A lone tryptophan, in a helix near the C-terminus, marked one edge of the site studied on a type II toxin-antitoxin system RelE/ParE family toxin from Longimicrobium sp. The site also took in an N-terminal strand and neighboring helices, and the binder was a nanobody. Structures and effects on binding were all computed from predicted interfaces, not measured.

Target sequence: MNDDVQVVPTEWFVRDVRRLSANLRARVDRRIRELGKKGWVASARSRDVAELDDGIWELRVLGQGTAFRVLFFLDPRYPGRRVVLMACVAKASMKKAHVMTSEIERAKARRAQWLPQEMTR

Starting nanobody: QVQLVESGGGLVQAGGSLRLSCAVSGRTSSDYNMGWFRQAPGKEREFVAGIWPPGNFTYVADSAKGRFTISRDNAKNSVYLQMDSLKPEDTALYYCAAYNYFDFTLVIPPEDVLYWGQGTQVTVSS

Structure prediction before any mutation:
């Protein structure tokens, strides 16, 4: 059964993670690996992921004293199979409503930039 | 059911070029994150290059940066590694790999690769 997920990086996501400490980067890596191993169906049924707004999703990553969220979207040409990672943000910065909205809108803008690259040719 | 078949290896003098090909069958190559690994005698298998959607997002390991280029041809369901300015230390068995995630450095441990090719030998003489 081919229900495995393809987890796809972006330069934005990589930049965000590279600013984290080595311990926190390892926690993000472990969670991405778990997403790839569980597949989309199992992950969507768990508390690991949640849809936030208009197809922007979060992957929850727990850090000591700080939680992180990986913002992603599902590529509409590959429903449930291709997870495109847009950002990695600290949960504390998302507790305030205006900060949460700002991060979601930035992820939408990144999605809008990313999709046409895949649509060429 | 997925098969990866490498070709294009051989003997080349230092400073020369080779182009490796990886033909994917059973599935579409864009269904996977694709990459190249290599293993020199007495060394561990190491990541060389990766390519991700949208097809122009790539990463090349520092040891090969500026000399190697990875590319994909979806019509031929194939992935390529263009190797220029070859050095004797590039001598290794080169493997095509398919995988479904990555770490933050855009590298994947060999144990997490889903499918391997059989490998193609590259030998660079001085």

Residues were numbered sequentially along each chain, not by an antibody scheme. All mutations were in the nanobody and were made on the current lead, initially the starting design.

## Design 1: S30K and N33F

In CDR1, the S30 backbone hydrogen-bonded to target Q6 and R82, while N33 bonded to Q6 and the V7 backbone. The calculation strongly disfavored S30K with N33F, and no reliable pose emerged. Phenylalanine cannot replace an amide's hydrogen bonds, and lysine may have been repelled by R82.

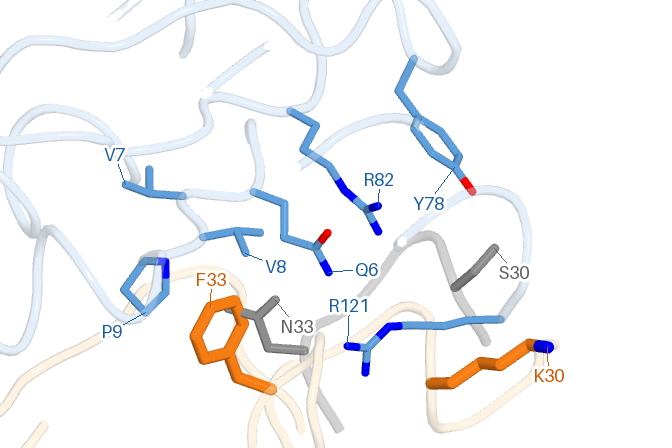
N33F and S30K near target Q6, V7 and R82, with old side chains gray, new ones orange and target residues blue. Throughout, dashed lines are the polar contacts of just the one model drawn; the discussion ignores those that don't recur across predictions.

## Design 2: N100S and D103E

In CDR3, N100 lay against target V5 and Q6 and paired its backbone with V7, while D103 sat near the like-charged target D29. N100S with D103E was heavily disfavored, leaving the binding mode uncertain. Serine offered less packing surface and glutamate kept the negative charge, although neither was tested alone.

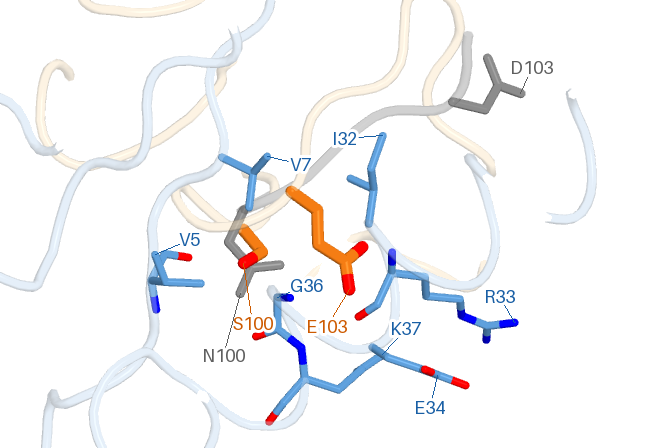
N100S and D103E, laid onto the earlier pose, near target V5, V7 and R33.

## Design 3: P54R and N100R

P54R replaced a CDR2 proline resting on target W114, Q117 and E118, and N100R replaced the asparagine beside the target strand. This pair was strongly disfavored by the calculation. The complex could not be placed with confidence, perhaps because two long cations suited an arginine-rich surface poorly.

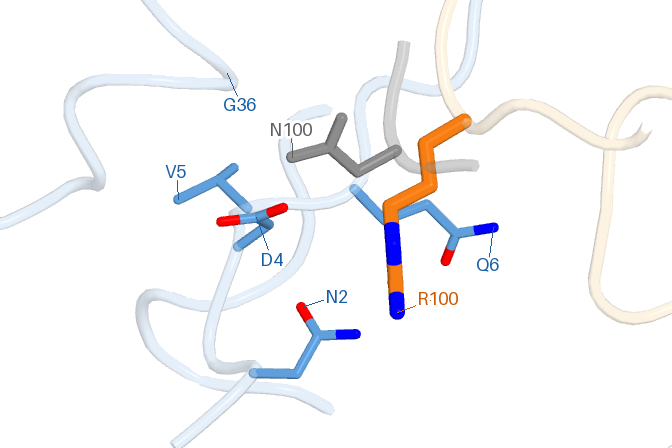
N100R near target D4, V5 and Q6.

## Design 4: W52Y and F104A

W52 in CDR2 packed against target P9. F104 in CDR3 touched target V17, R25 and D29, and its backbone hydrogen-bonded to D29. The calculation favored W52Y with F104A, and this design became the current lead.

Y52 still covered P9, and A104 kept the V17 contact and the bond to D29. The phenyl ring thus appeared dispensable, and a methyl group may have let the loop settle more easily against the helices, though the gain could have come from either mutation.

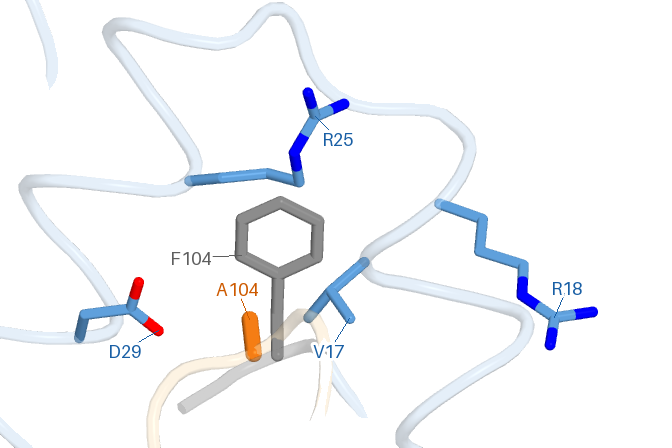
F104A near target V17, R25 and D29.

## Design 5: Y52L and G55P

Y52L removed the aromatic ring on target P9, and G55P replaced a CDR2 glycine that only grazed target R121. The result was strongly disfavored. L52 reached target V8 and P9, and P55 met W114, but nanobody P53 lost W114 and Y32 lost its backbone bond to Q6. A third proline in a row may have distorted the loop.

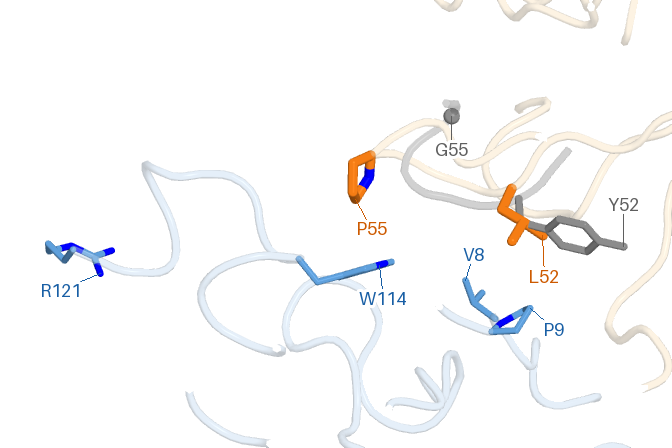
Y52L and G55P near target V8, P9, W114 and R121.

## Design 6: Y32Q and D103N

Y32 bonded to target Q6 through its backbone. D103 formed a salt bridge with target R33 but also pressed against the acidic D29. Y32Q with D103N was favored by the calculation and was carried forward as the current lead.

The pose shifted, leaving both new residues with only marginal contacts. Nanobody D31 gained a hydrogen bond to target Y78, plus a backbone bond and salt bridge to R82, while nanobody R27 moved away from the like-charged R81. Relief of repulsion plausibly outweighed the loss of the R33 bridge and some CDR1 hydrogen bonds.

In this lead, Y101 paired its backbone with target V7 and covered the hydrophobic patch of V7, P9, F13 and L85. In the starting design, those roles had belonged to N100 and F102, respectively.

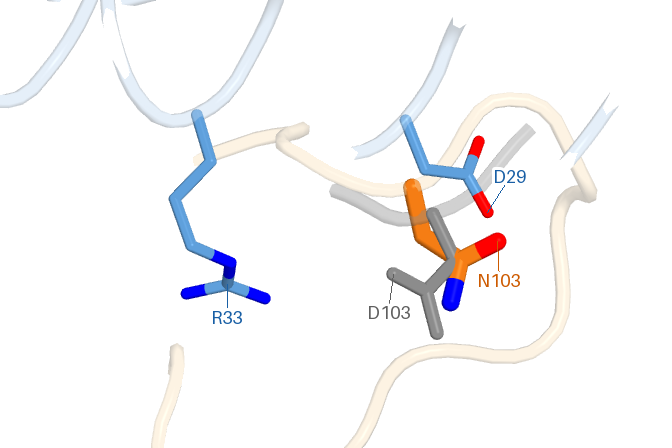
D103N near target D29 and R33.

## Design 7: N103T and A104F

N103 only brushed target D29, while A104 packed against V17 and V28 and bonded to D29 through its backbone. The calculation disfavored N103T with A104F. T103 packed on D29 and F104 on V14 and V17, but Y101 lost P9 and L85 and ceded the V7 backbone pairing to N100. The added bulk may have pushed CDR3 back toward its starting arrangement.

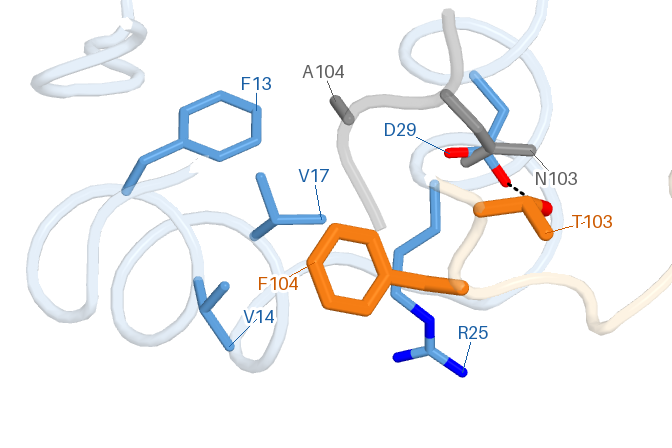
A104F and N103T near target V14, V17 and D29, with the old binder laid onto the new pose.

## Design 8: Y101V and T105D

Y101V shortened the side chain on the hydrophobic patch, and T105D added a charge where threonine had skimmed target R25 and D29. This design was disfavored. V101 scarcely reached V7, D105 made little contact, and F102 moved over to target P9 and F13. Valine was probably too small for the patch, which the neighboring ring took over at the cost of its own contacts.

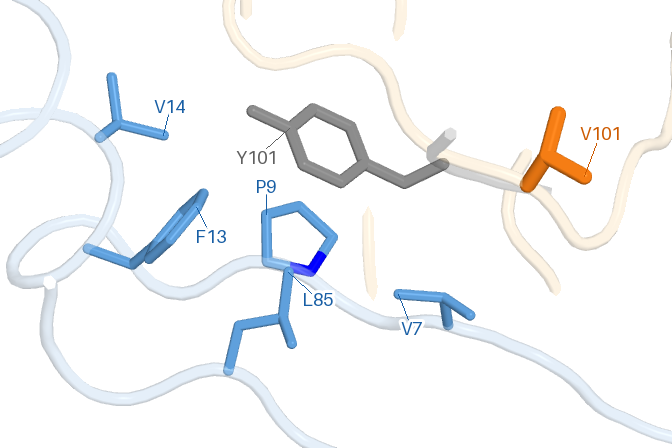
Y101V near target V7, P9, F13 and L85.

## Design 9: F102V and A104E

F102 lay across target V7, I32, R33, G36 and K37, and A104 sat against V17 and V28. F102V with A104E was disfavored relative to the current lead. V102 touched only P9, E104 brought a negative charge close to D29, and Y101 lost its backbone pairing. Both reduced packing and repulsion could have contributed.

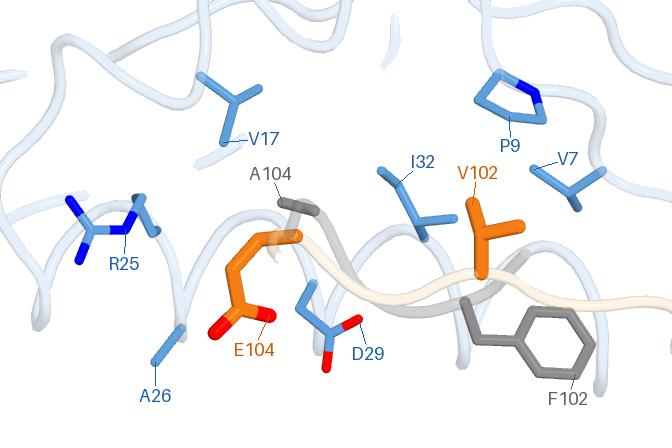
A104E and F102V near target P9, V17, R25 and D29.

## Design 10: Y101V and F102D

Y101V and F102D replaced the adjacent rings that covered the hydrophobic patch and the helix spanning target I32 to K37. The calculation disfavored this design by a wide margin. V101 held no stable contact, and D102 hardly met I32 and R33. Unlike in design 8, no neighboring ring remained to compensate, which may explain the larger penalty.

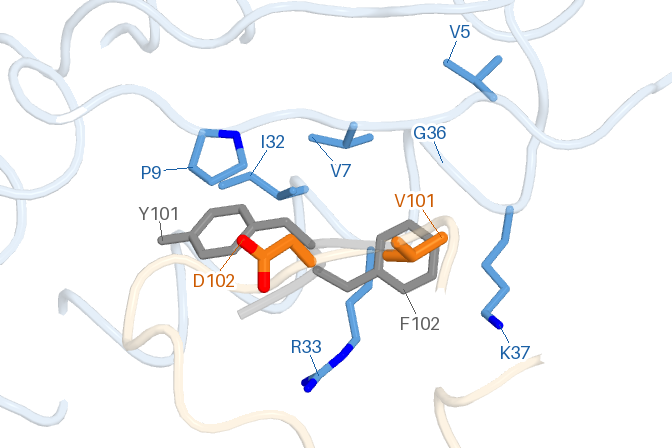
F102D and Y101V near target V7, P9, I32 and R33.

## Design 11: Q32N and F57K

Q32 made slight contact with target Q6, whereas F57 in CDR2 spread over P9, T10, E11 and V14. Q32N with F57K was strongly disfavored. N32 remained peripheral, and K57 formed a salt bridge with E11 but gave up the other contacts. The pose shifted and Y101 lost V7, suggesting that an exposed ion pair was a poor substitute for the ring's packing.

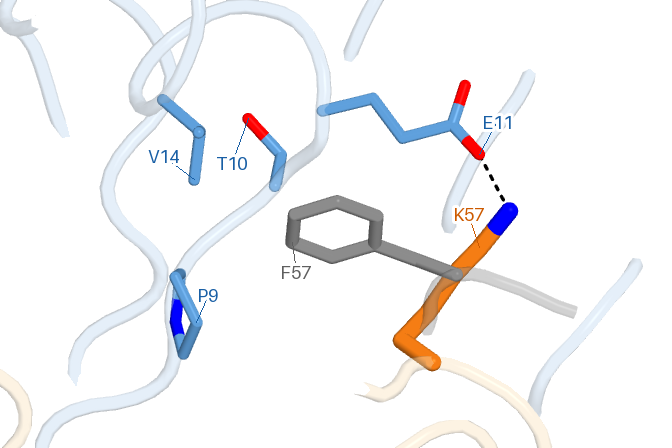
F57K near target P9, T10, E11 and V14.

## Design 12: N33I and F102D

N33I removed an amide bonded to the target V7 backbone, and F102D removed the ring between V7 and the I32 helix. The calculation strongly disfavored the pair and gave no dependable pose. Isoleucine has no side chain donor or acceptor, and aspartate is costly to bury, so both contacts were probably compromised.

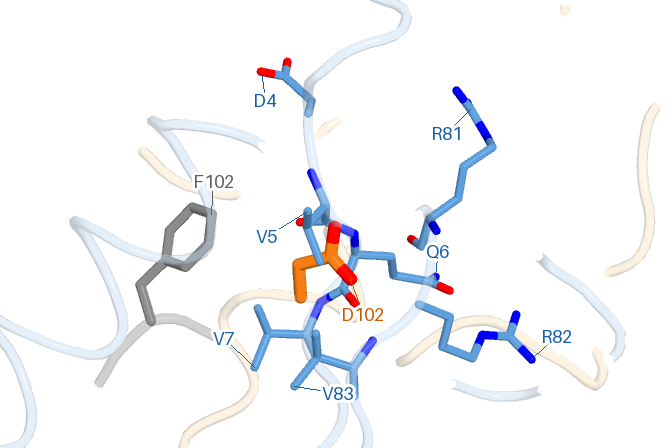
F102D, laid onto the earlier pose, near target V5, Q6 and V7.

## Design 13: Y52M and F57W

Y52M and F57W altered the two CDR2 rings that shared target P9. Together they were heavily disfavored. M52 kept P9, and W57 kept P9 and V14 but not T10 or E11. Nanobody P53 lost target W114 and Y101 lost its backbone pairing, so the reshaped CDR2 may have disturbed the fit of CDR3.

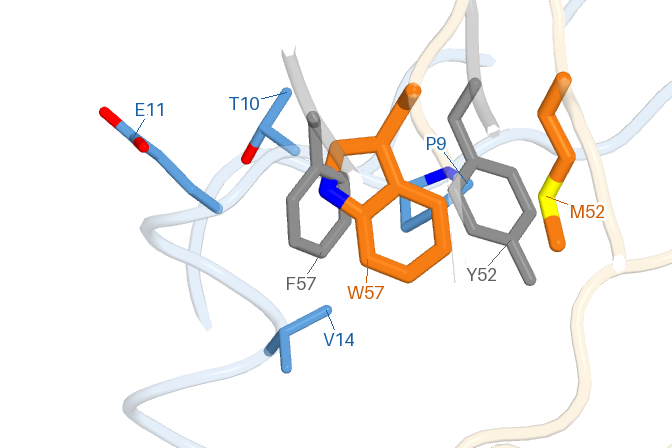
F57W and Y52M near target P9, T10, E11 and V14.

## Design 14: P53V and F102Y

P53 packed against target V8 and W114, and F102 against V7 and the I32 helix. P53V with F102Y was strongly disfavored by the calculation. In a shifted pose, the V53 backbone bonded to Q6, Y102 lay on target M1 and D4, and nanobody D31 lost Y78 and R82. Either the loss of proline's rigidity or a poorly accommodated hydroxyl could have caused the move.

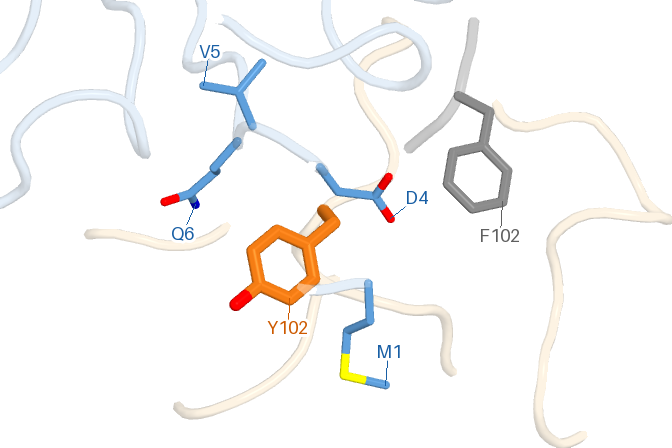
F102Y near target M1 and D4, with the old binder laid onto the new pose.

## Design 15: P54T and N100K

P54 rested on target W114, while N100 packed against Q6 and hydrogen-bonded to the V7 backbone. The calculation strongly disfavored P54T with N100K. T54 retained W114, and K100 gained a salt bridge to target D4 but took over the V7 backbone pairing from Y101. That rearrangement, with the loss of the bridge from nanobody D31 to target R82, probably cost more than the new ion pair returned.

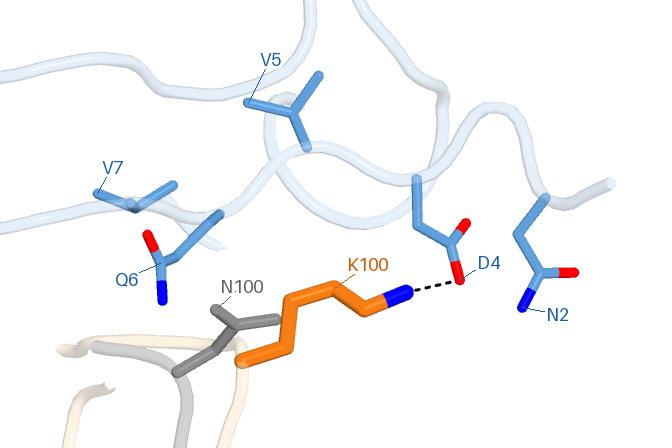
N100K near target D4, V5 and V7.

## Final design and target preferences

Design 6 was the best overall, carrying Y32Q, W52Y, D103N and F104A. The calculation strongly favored it over the starting design and modelled its interface with confidence.

Final nanobody: QVQLVESGGGLVQAGGSLRLSCAVSGRTSSDQNMGWFRQAPGKEREFVAGIYPPGNFTYVADSAKGRFTISRDNAKNSVYLQMDSLKPEDTALYYCAAYNYFNATLVIPPEDVLYWGQGTQVTVSS

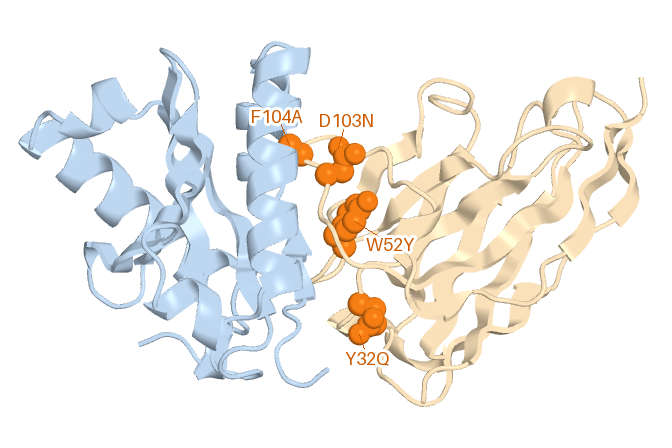
The final complex, with the target pale blue, the nanobody pale orange and side chains that differ from the start as orange spheres.

Because mutations came in pairs, the preferences at single positions remained inferences. The predictions favored two adjacent aromatics in CDR3: Y101, paired with the target V7 backbone and covering P9, F13 and L85, and F102, lying against the I32 helix. They also favored the small amides N33 and N100 bonding to the target strand, a neutral residue at 103, and a small one at 104 near target V17 and D29. In CDR2, the preferred set was Y52 and F57 over target P9, with P53 and P54 against W114. At the margins, nanobody D31 and D112 formed salt bridges with target R82 and R33, respectively.

The calculation disfavored designs that shrank or charged the central rings, put hydrophobic residues at 33, added an acid near target D29, or replaced the CDR2 prolines. New salt bridges to target E11 or D4 did not rescue designs that displaced Y101 from the strand.